User: I want to learn what makes a better binder for one target, a glycerophosphodiester phosphodiesterase from Acidimicrobiales. Here are the two chains to start from.
Target sequence: MSVRLIAHRGGSADAPANTPEAVMAAAAHGATDVEIDLHQTADGHLVVTHDALHGTRFISEMTIRHFATSQDDAGHPTVRLADVVDAASDAGLGLYLDVKQLLPGGIETVADVVDRSAARDRTVFASFRADLALEARRLTDLTTSVLFHDPGLDLNSLVACTGCDFLHPCFDVFGDPLAHFTPAWLDRARRTGAGIITWNTTSDEVADTVLEMGVDGICADDPAMLVRAVSRRATSPTRG
Starting binder: MKSVQEKFEGLSEEAQRVFLMILEDFNSEEEAIEVLEALAKKGNPENSEKLKKIVEDKKDKIDPETLKEIKKYLKK

Here is the predicted structure of the unmutated complex.
Amino acid sequence: MSVRLIAHRGGSADAPANTPEAVMAAAAHGATDVEIDLHQTADGHLVVTHDALHGTRFISEMTIRHFATSQDDAGHPTVRLADVVDAASDAGLGLYLDVKQLLPGGIETVADVVDRSAARDRTVFASFRADLALEARRLTDLTTSVLFHDPGLDLNSLVACTGCDFLHPCFDVFGDPLAHFTPAWLDRARRTGAGIITWNTTSDEVADTVLEMGVDGICADDPAMLVRAVSRRATSPTRG
Amino acid sequence: MKSVQEKFEGLSEEAQRVFLMILEDFNSEEEAIEVLEALAKKGNPENSEKLKKIVEDKKDKIDPETLKEIKKYLKK
């Protein structure tokens, strides 16, 4: 019943994005969940980073050794899924895994890492790859979410084909996301039976608006902003 | 009606994956059905060319790594 307050990449204002330190910082700011970006190396290792391309190579074409060397050369830590899972478990946060790419069998590898932690019951397998979300639902009992940019997307077909638990519209790519979070769009989304998690919560106005719409989660770079929005709403007479 | 879900479930797992990789650009049930029917009969040269055209028309909206997988499937 309570709305998820999701720190994008761990809420990177206070620590490097997609790191255990960012996860701990998100908790300190009052986030309920942390979102992280997940890839798999050619030799099967689950790494946490946003960009699929490092130098001239896709992560899916690199071994963990090559990936780690590339990260060292760029002055970045090499972060594994297990490191973030441990941090989230220690901090009492849910995990929102934005899975960018996996090898065949990679769903089971993700599940193995998550299943051993206290964060397991609060983990969402999310992806822009609706096929990965379907595979996760078929092979595991993880909660699933599908991200998308297009406000005109056929949500009924998406949910009917994937069975996803959440729809995750990312409408900020069009400038003002509020132009697309309309009552008509919300009605279409709710008719699917899926929950709704929104991105990007760029301002107090966006946060207040989407919370008033009754979404199930809101995602932002600044988790403190999300907490303030919930606090404002809790003291509103119309909220009761 | 013969639903998107029913047509989808009738596809091979590989075809289902390809459909979902393309789906994010569909704005109507009719568009989805068109692709589902073409995938169901991919072995037919007419449907194979239809699929290639659909993918080409959408290529700028599909992640490059995902597009590579779709094209690999279409060559089968």
């Amino acid at each position: 019943m309570s709305v998820r307050l999701i720190a994008h990449r761990g809420g990177s204002a206070d620590a490097p994005a997609n790191t255990p330190e960012a996860v701990m910082a998100a908790a300190a700011h009052g986030a309920t969940d942390v979102e992280i970006d997940l890839h798999q190396t050619a030799d099967g290792h689950l790494v946490v980073t946003h960009d699929a391309l490092h130098g001239t190579r896709f992560i899916s074409e690199m071994t963990i050794r090559h990936f780690a060397t590339s990260q060292d050369d760029a002055g970045h830590p090499t972060v594994r899924l297990a490191d973030v899972v441990d941090a989230a478990s220690d901090a009492g946060l849910g995990l929102y895994l934005d899975v960018k790419q996996l090898l065949p069998g990679g769903i089971e590898t993700v599940a193995d890492v998550v299943d051993r932690s206290a964060a397991r019951d609060r983990t969402v397998f999310a992806s822009f790859r609706a096929d990965l979300a379907l595979e996760a639902r078929r092979l595991t009992d993880l909660t699933t979410s599908v991200l998308f940019h297009d406000p005109g997307l056929d949500l009924n077909s998406l949910v009917a084909c994937t069975g996803c638990d959440f729809l995750h519209p990312c409408f900020d790519v069009f400038g003002d996301p509020l132009a697309h979070f309309t009552p008509a769009w919300l009605d279409r989304a709710r008719r699917t039976g899926a929950g709704i998690i929104t991105w990007n919560t760029t301002s107090d106005e966006v946060a207040d608006t989407v919370l008033e719409m009754g979404v199930d989660g809101i995602c932002a770079d600044d988790p403190a902003m999300l907490v303030r929005a919930v606090s404002r709403r809790a003291t509103s007479p119309t909220r009761g | 009606m013969k639903s998107v879900q029913e047509k989808f479930e009738g596809l091979s797992e590989e075809a289902q994956r390809v459909f979902l990789m393309i789906l994010e650009d569909f704005n109507s049930e009719e568009e989805a059905i068109e692709v589902l029917e073409a995938l169901a009969k991919k072995g037919n040269p007419e449907n194979s060319e239809k699929l290639k055209k659909i993918v080409e028309d959408k290529k700028d909206k599909i992640d490059p790594e995902t597009l590579k997988e779709i094209k690999k499937y279409l060559k089968k």
How does the starting design sit on the target?

Reply: It is a 76-residue helical minibinder. Everything here is computed, not measured, so both the structures and the effects on binding may prove mistaken.

In the model, helices 1 and 2 do most of the gripping. The binder's F8 packs on the target's L134 and C161, V4 on S157, and Q5 on A160. From helix 2, L20 covers the target's A130, D131, L134 and T162, M21 rests on D131, and L23 packs on L158. Polar contacts surround these: R17 forms a salt bridge with the target's D131 but lies close to R129, a like charge, and Q16 hydrogen-bonds to R138.

The loop after helix 2 meets a target loop. F26 pairs backbone to backbone with the target's D154, N27 hydrogen-bonds to D150 and to the backbone of G152, and the backbone of E29 bonds to D154. Far along the chain, E65 packs on F58 and hydrogen-bonds to S60.

User: The first step makes two substitutions in and just after that loop, D25N+E29P. What happens?

Reply: The pair is computed to be favorable, a plain gain, and both substitutions enter the working design. The contacts don't explain it. N25 only grazes the target's L153, as D25 did, while residue 29 gives up its backbone hydrogen bond to D154 for light touches on D154 and S157. Removing D25's negative charge near the target's acidic D150 and D154 may help, but nothing here separates the two changes.

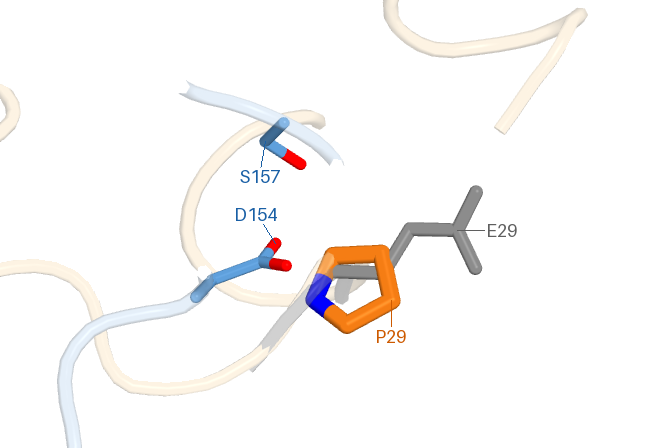
E29P in close-up, with the old side chain in gray, the new one in orange and the target's D154 and S157 in blue. Only one of the repeated predictions is pictured each time, with dashes for its possible hydrogen bonds; the text goes by what most predictions agree on, which may be fewer bonds.

User: Next is N27L, which swaps a polar loop residue for a greasy one of similar size. How does it do?

Reply: Predicted affinity is much lower, so N27 stays. N27 had hydrogen bonds to the target's D150 and to the backbone of G152, and it packed on G152. L27 merely brushes D150, and the neighboring F26 loses its backbone pairing with D154. Some new contacts appear elsewhere, including Q5 on A160, but they don't make up the loss. Leucine's side chain cannot hydrogen-bond, which probably suits this polar stretch poorly.

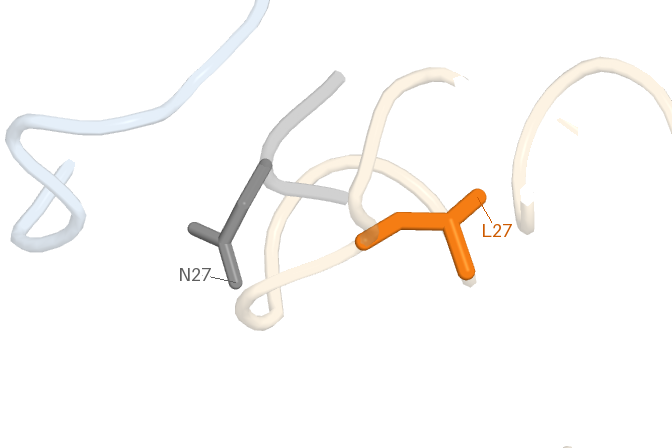
N27L in close-up, with the old binder laid onto the new pose and no target residue close enough to be drawn.

User: What about F26I, one residue earlier in the loop?

Reply: It is a better predicted binder, by a plain margin, and I26 joins the working design. The recorded contact is the same before and after: residue 26 pairs with the target's D154 through its backbone, whichever side chain it carries. The interface therefore doesn't account for the gain. The smaller side chain may suit the binder's own loop better, but that is a guess.

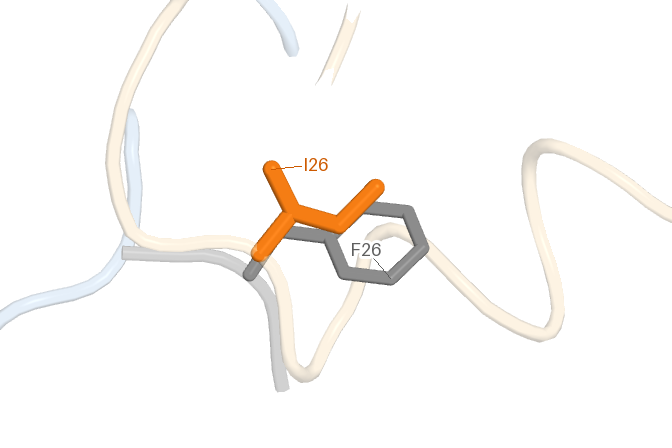
F26I in close-up, with no target residue close enough to be drawn.

User: Now a pair on helices 1 and 2: F8Y+R17E. One adds a hydroxyl to an aromatic ring, and the other reverses a charge.

Reply: Together they are predicted to diminish binding severely, and neither is kept. F8 had packed on the target's L134 and C161, and R17 on D131. The model cannot place the variant reliably, so there are no new contacts to compare. E17 would put a negative charge where R17 met the negative D131, a likely source of trouble, but the loss can't be divided between the two.

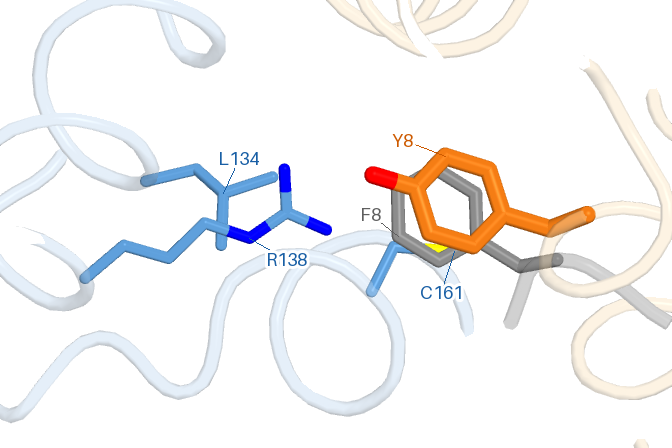
F8Y, from the pair F8Y+R17E, in close-up with the target's L134, R138 and C161.

User: F8Y comes up again, this time with a different partner: F8Y+E13F. Does the outcome change?

Reply: No, this pair also brings a large predicted loss, and the working design keeps F8 and E13. E13 has no steady contact with the target, whereas F8 sits on L134 and C161. Once more the variant's position is too uncertain to read. Tyrosine's hydroxyl may be unwelcome against that greasy patch, and F8Y is common to both failed pairs. Still, it hasn't been tried alone, and E13F could be doing harm of its own.

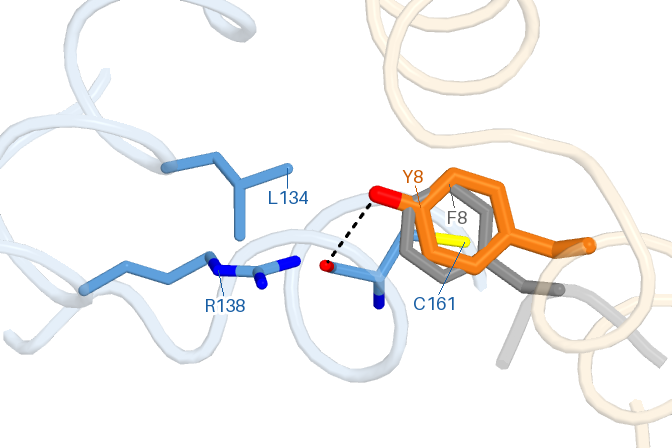
F8Y, from the pair F8Y+E13F, in close-up with the target's L134, R138 and C161.

User: F19N replaces an aromatic residue on helix 2 with a small polar one. What is its effect?

Reply: It is computed to be strongly unfavorable, so F19 remains. That is a big drop for a residue that only lightly touches the target's C161, and the model gives no dependable placement for N19. Perhaps F19 matters mostly inside the binder, where a polar asparagine would be a poor stand-in for a greasy ring.

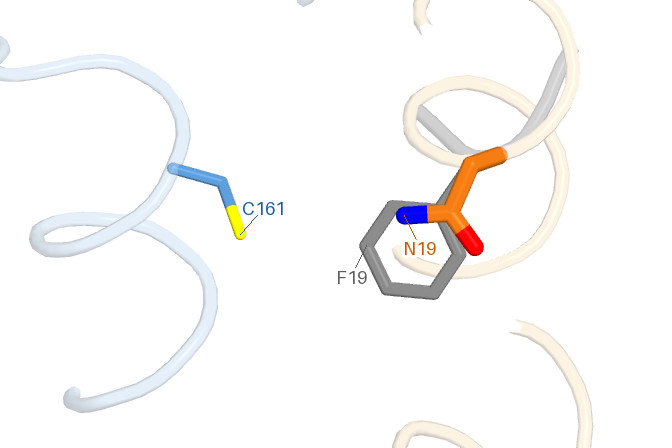
F19N in close-up, laid onto the earlier design's pose, with the target's C161.

User: Back to position 29, now a proline. What does P29Y do?

Reply: It is a poorer predicted binder, by a plain but not drastic margin, and P29 stays. P29 lightly touched the target's D154 and S157, while Y29 keeps only a slight contact with D154. The large ring seems to find nothing to pack against here, so its bulk may bring a cost without a return.

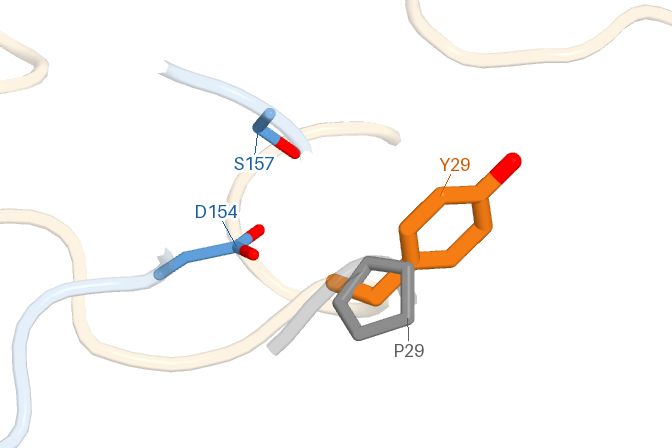
P29Y in close-up with the target's D154 and S157.

User: E24W puts the largest side chain at the end of helix 2, where the loop begins. How does it fare?

Reply: There is a large predicted loss, and E24 is retained. E24 made faint contacts with the target's F128, D150 and L153. W24 still grazes D150 and L153 but no longer reaches F128, so the extra surface earns no firm packing. The likeliest reason is size: the space may be too tight for such a broad side chain.

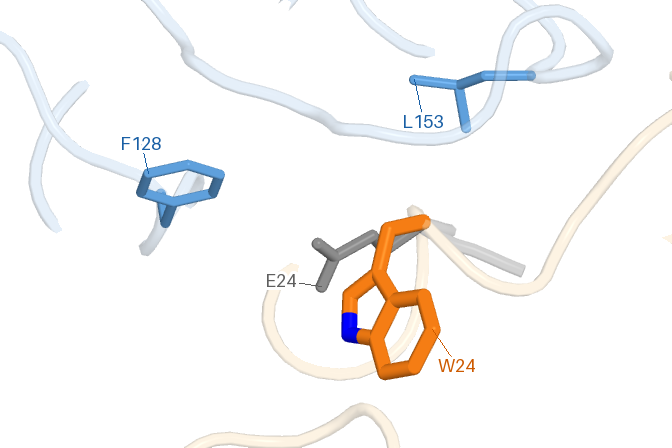
E24W in close-up with the target's F128 and L153.

User: N27E returns to the loop position where leucine was tried, this time with a charged residue. And here?

Reply: Predicted affinity is essentially unchanged, so the working design keeps N27. The contacts do change: both of N27's hydrogen bonds disappear, and E27 sits near the target's D150, another negative charge. Yet E27 packs on D150 and G152, which may offset the repulsion. Set beside the leucine result, this suggests that a polar side chain matters more here than those exact hydrogen bonds.

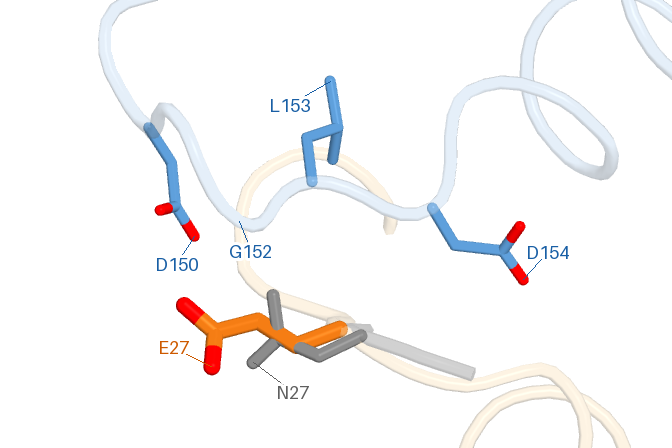
N27E in close-up with the target's D150, G152, L153 and D154.

User: Then Q16D on helix 2, which is shorter and negatively charged.

Reply: It is predicted to diminish binding greatly, and Q16 stays. Q16 hydrogen-bonds to the target's R138. An acid might look like a natural partner for arginine, but no trustworthy pose emerges for D16. Aspartate is one carbon shorter than glutamine, so it may simply fail to reach.

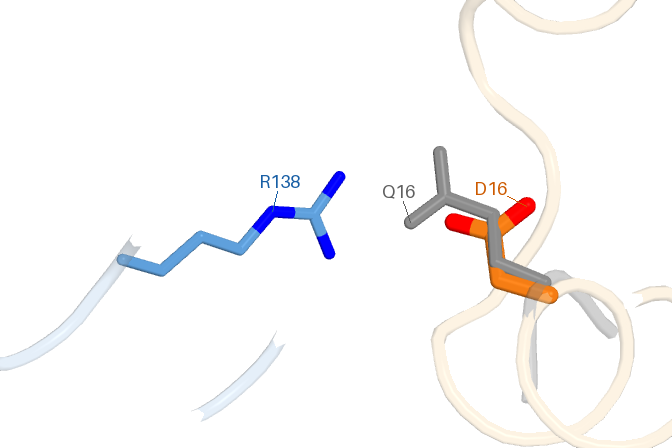
Q16D in close-up, laid onto the earlier design's pose, with the target's R138.

User: P29E puts the starting residue back at position 29, within the current working design. What does that change?

Reply: Nothing clear in predicted binding, so P29 is left in place. E29 regains its backbone hydrogen bond to the target's D154 but loses the light touch on S157, and the two may roughly cancel. This also hints that E29P added little to the first step's gain, leaving more of it to D25N. The hint is indirect, because F26I has joined the design since.

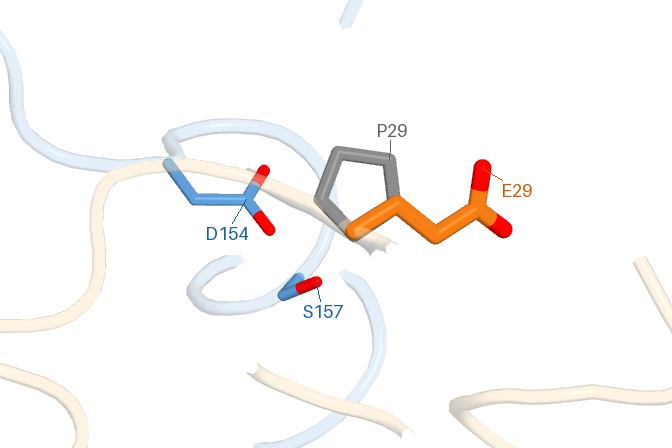
P29E in close-up with the target's D154 and S157.

User: E65D shortens an acidic side chain on helix 5. What is the result?

Reply: It is computed to be unfavorable, a plain loss, and E65 is kept. The contacts offer no explanation: in the current working design's model neither E65 nor D65 holds a steady contact with the target, although E65 met F58 and S60 in the starting model.

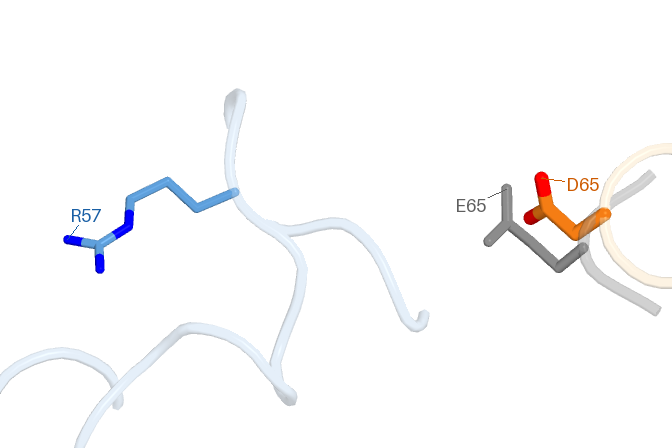
E65D in close-up with the target's R57.

User: L23H changes a greasy helix 2 residue to a polar ring. How does that turn out?

Reply: Much worse in prediction, so L23 remains. L23 packs on the target's S157 and L158, and the model loses its confident placement once histidine is there. Histidine is far more polar than leucine, which probably makes it a weak match for L158.

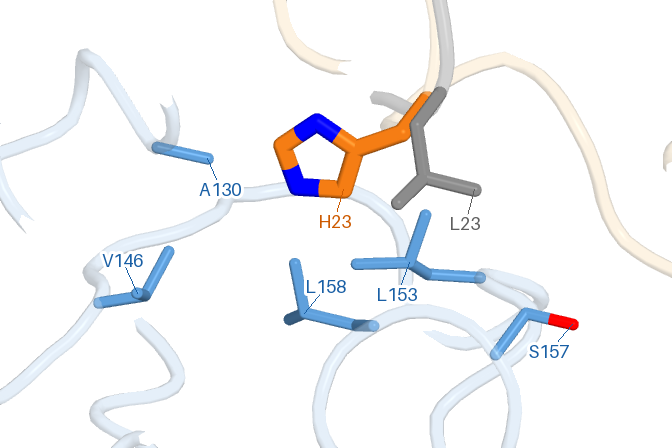
L23H in close-up, laid onto the earlier design's pose, with the target's A130, V146, L153, S157 and L158.

User: Position 24 again, with E24K reversing the charge.

Reply: Predicted affinity is far lower, and E24 stays. A positive charge near the target's D150 might sound attractive, but it doesn't rescue the design, and K24 has no reliable pose to inspect. Like tryptophan, lysine is long, and it may be hard to fit beside F128 and L153.

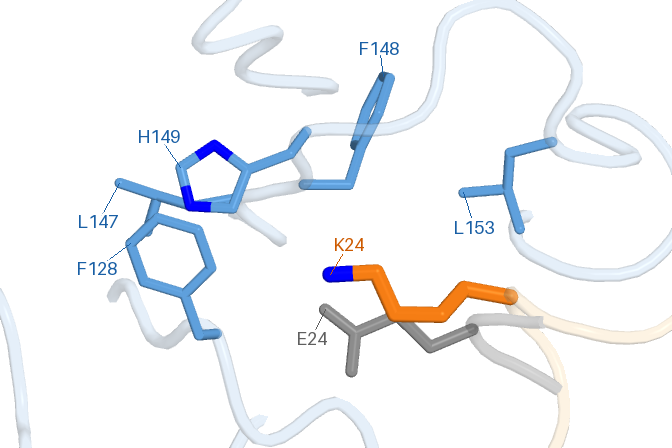
E24K in close-up, laid onto the earlier design's pose, with the target's F128, L147, F148, H149 and L153.

User: E65P removes the acid at position 65 altogether. What does it do?

Reply: It makes no real difference to predicted binding, and E65 is kept. As before, neither side chain has a steady target contact in these models. Since proline lacks both the charge and the length of glutamate at no clear cost, neither property can explain why aspartate did worse. That result stays unexplained.

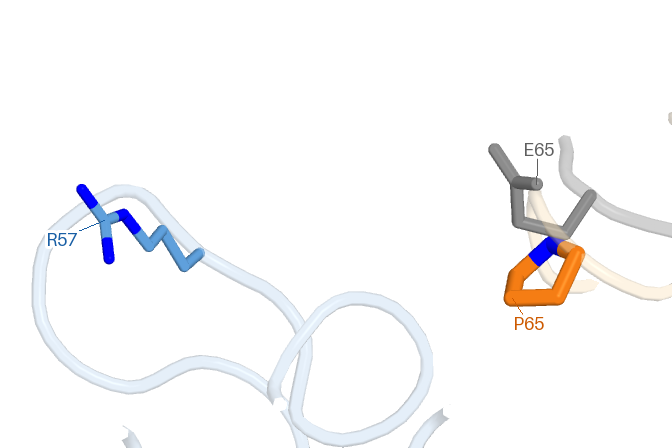
E65P in close-up with the target's R57.

User: F8P tests position 8 by itself. What happens?

Reply: A large predicted loss, so F8 stays. The packing on the target's L134 and C161 depends on an aromatic ring that proline lacks, and the variant has no dependable pose. Proline also tends to disrupt helices, and position 8 is within helix 1, so the damage may go beyond the lost ring.

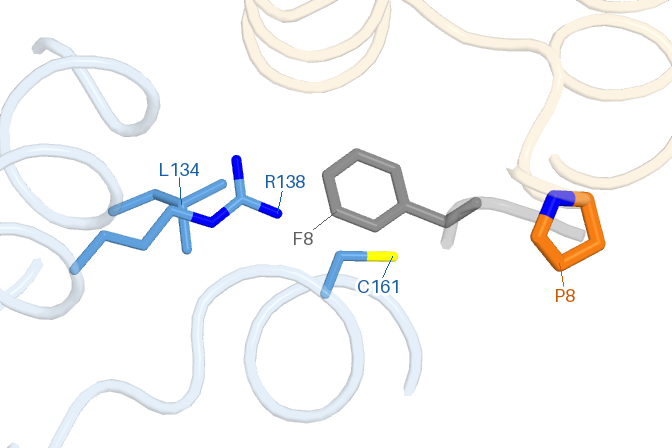
F8P in close-up, laid onto the earlier design's pose, with the target's L134, R138 and C161.

User: E24S puts a small, uncharged polar residue at position 24. How does it compare?

Reply: It is predicted to boost binding, a plain gain, and S24 enters the working design. S24 lightly touches the target's F128, A130, L147, D150 and L153, two more residues than E24 reached. Elsewhere, Q5 gains a hydrogen bond to the backbone of A160, while L20 gives up its packing on T162. A compact side chain probably settles into this spot more easily, which also fits the losses with tryptophan and lysine.

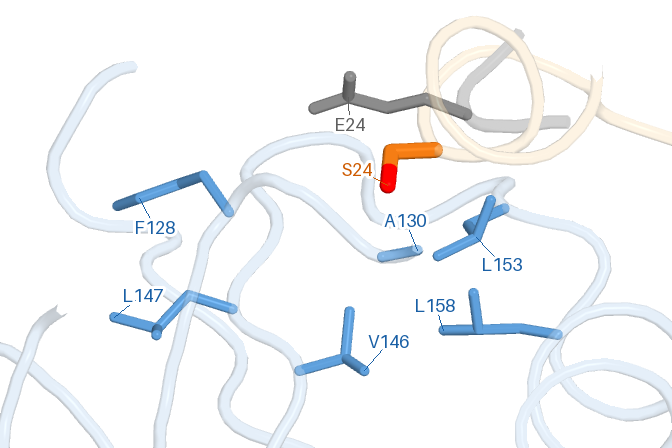
E24S in close-up with the target's F128, A130, V146, L147, L153 and L158.

User: And Q5K, on helix 1?

Reply: Predicted binding stays about level, so Q5 is kept. K5 still packs on the target's A160 but loses the hydrogen bond to its backbone. The packing may be the more useful part, with lysine's long carbon chain able to supply it.

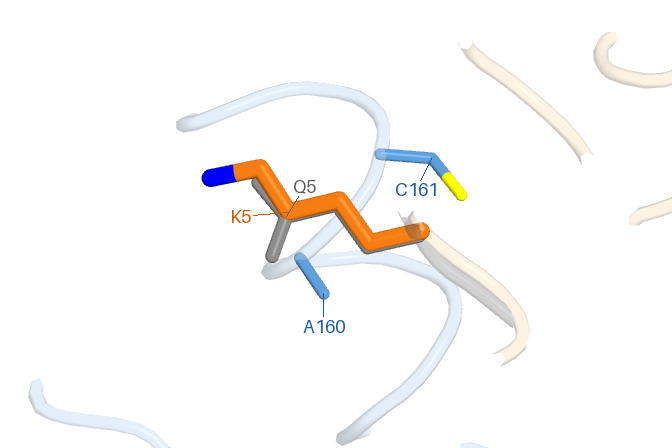
Q5K in close-up with the target's A160 and C161.

User: Which design is the overall best, and how does it differ from the start?

Reply: It is the working design after E24S, carrying E24S+D25N+F26I+E29P. It is a far better predicted binder than the starting design, and its modelled interface is confident.
Final binder: MKSVQEKFEGLSEEAQRVFLMILSNINSPEEAIEVLEALAKKGNPENSEKLKKIVEDKKDKIDPETLKEIKKYLKK

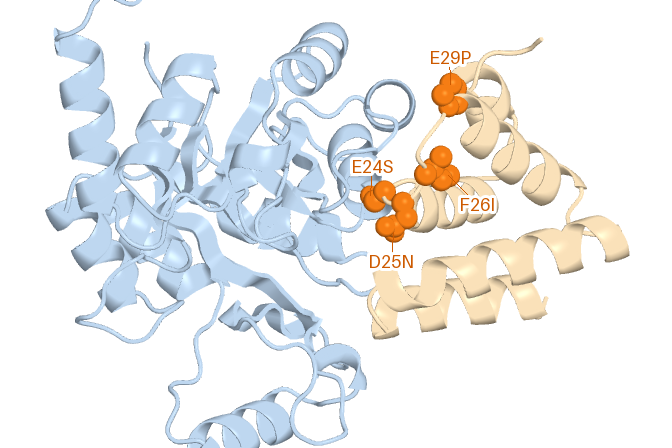
The whole final complex, with the target in pale blue, the binder in pale orange and the side chains that differ from the start as orange spheres.

User: So what does this target want from a binder?

Reply: The predictions favor a greasy core on helices 1 and 2. Position 8 wants an aromatic, hydrophobic side chain against the target's L134 and C161. Proline fails there, and tyrosine is doubtful, having been tried only in failing pairs. Position 23 wants leucine rather than histidine against S157 and L158. F19 is worth keeping despite its light contact. V4, L20 and M21 also pack on the target, but they were never varied.

Around that core, position 16 favors glutamine, which reaches R138, over the shorter aspartate. R17 packs on D131, and its reversal to glutamate failed only alongside F8Y, so that warning is tentative. Position 5 accepts glutamine or lysine, both of which cover A160.

The loop is where the gains arose. Position 24 favors small, polar serine over glutamate, and long or bulky replacements are best avoided. Position 26 favors isoleucine over phenylalanine, for reasons the contacts don't show. Position 27 should stay polar: asparagine and glutamate score alike, while leucine does badly. Position 29 tolerates proline or glutamate but not tyrosine. D25N came only with E29P, so its own value is likely but unproven.

On helix 5, the final model has E65 on F58 and S60, P64 on F58, T66 on R129, and K68 in a salt bridge with E61. Only position 65 was tested, where proline matched glutamate and aspartate was worse, so that end offers no firm rule.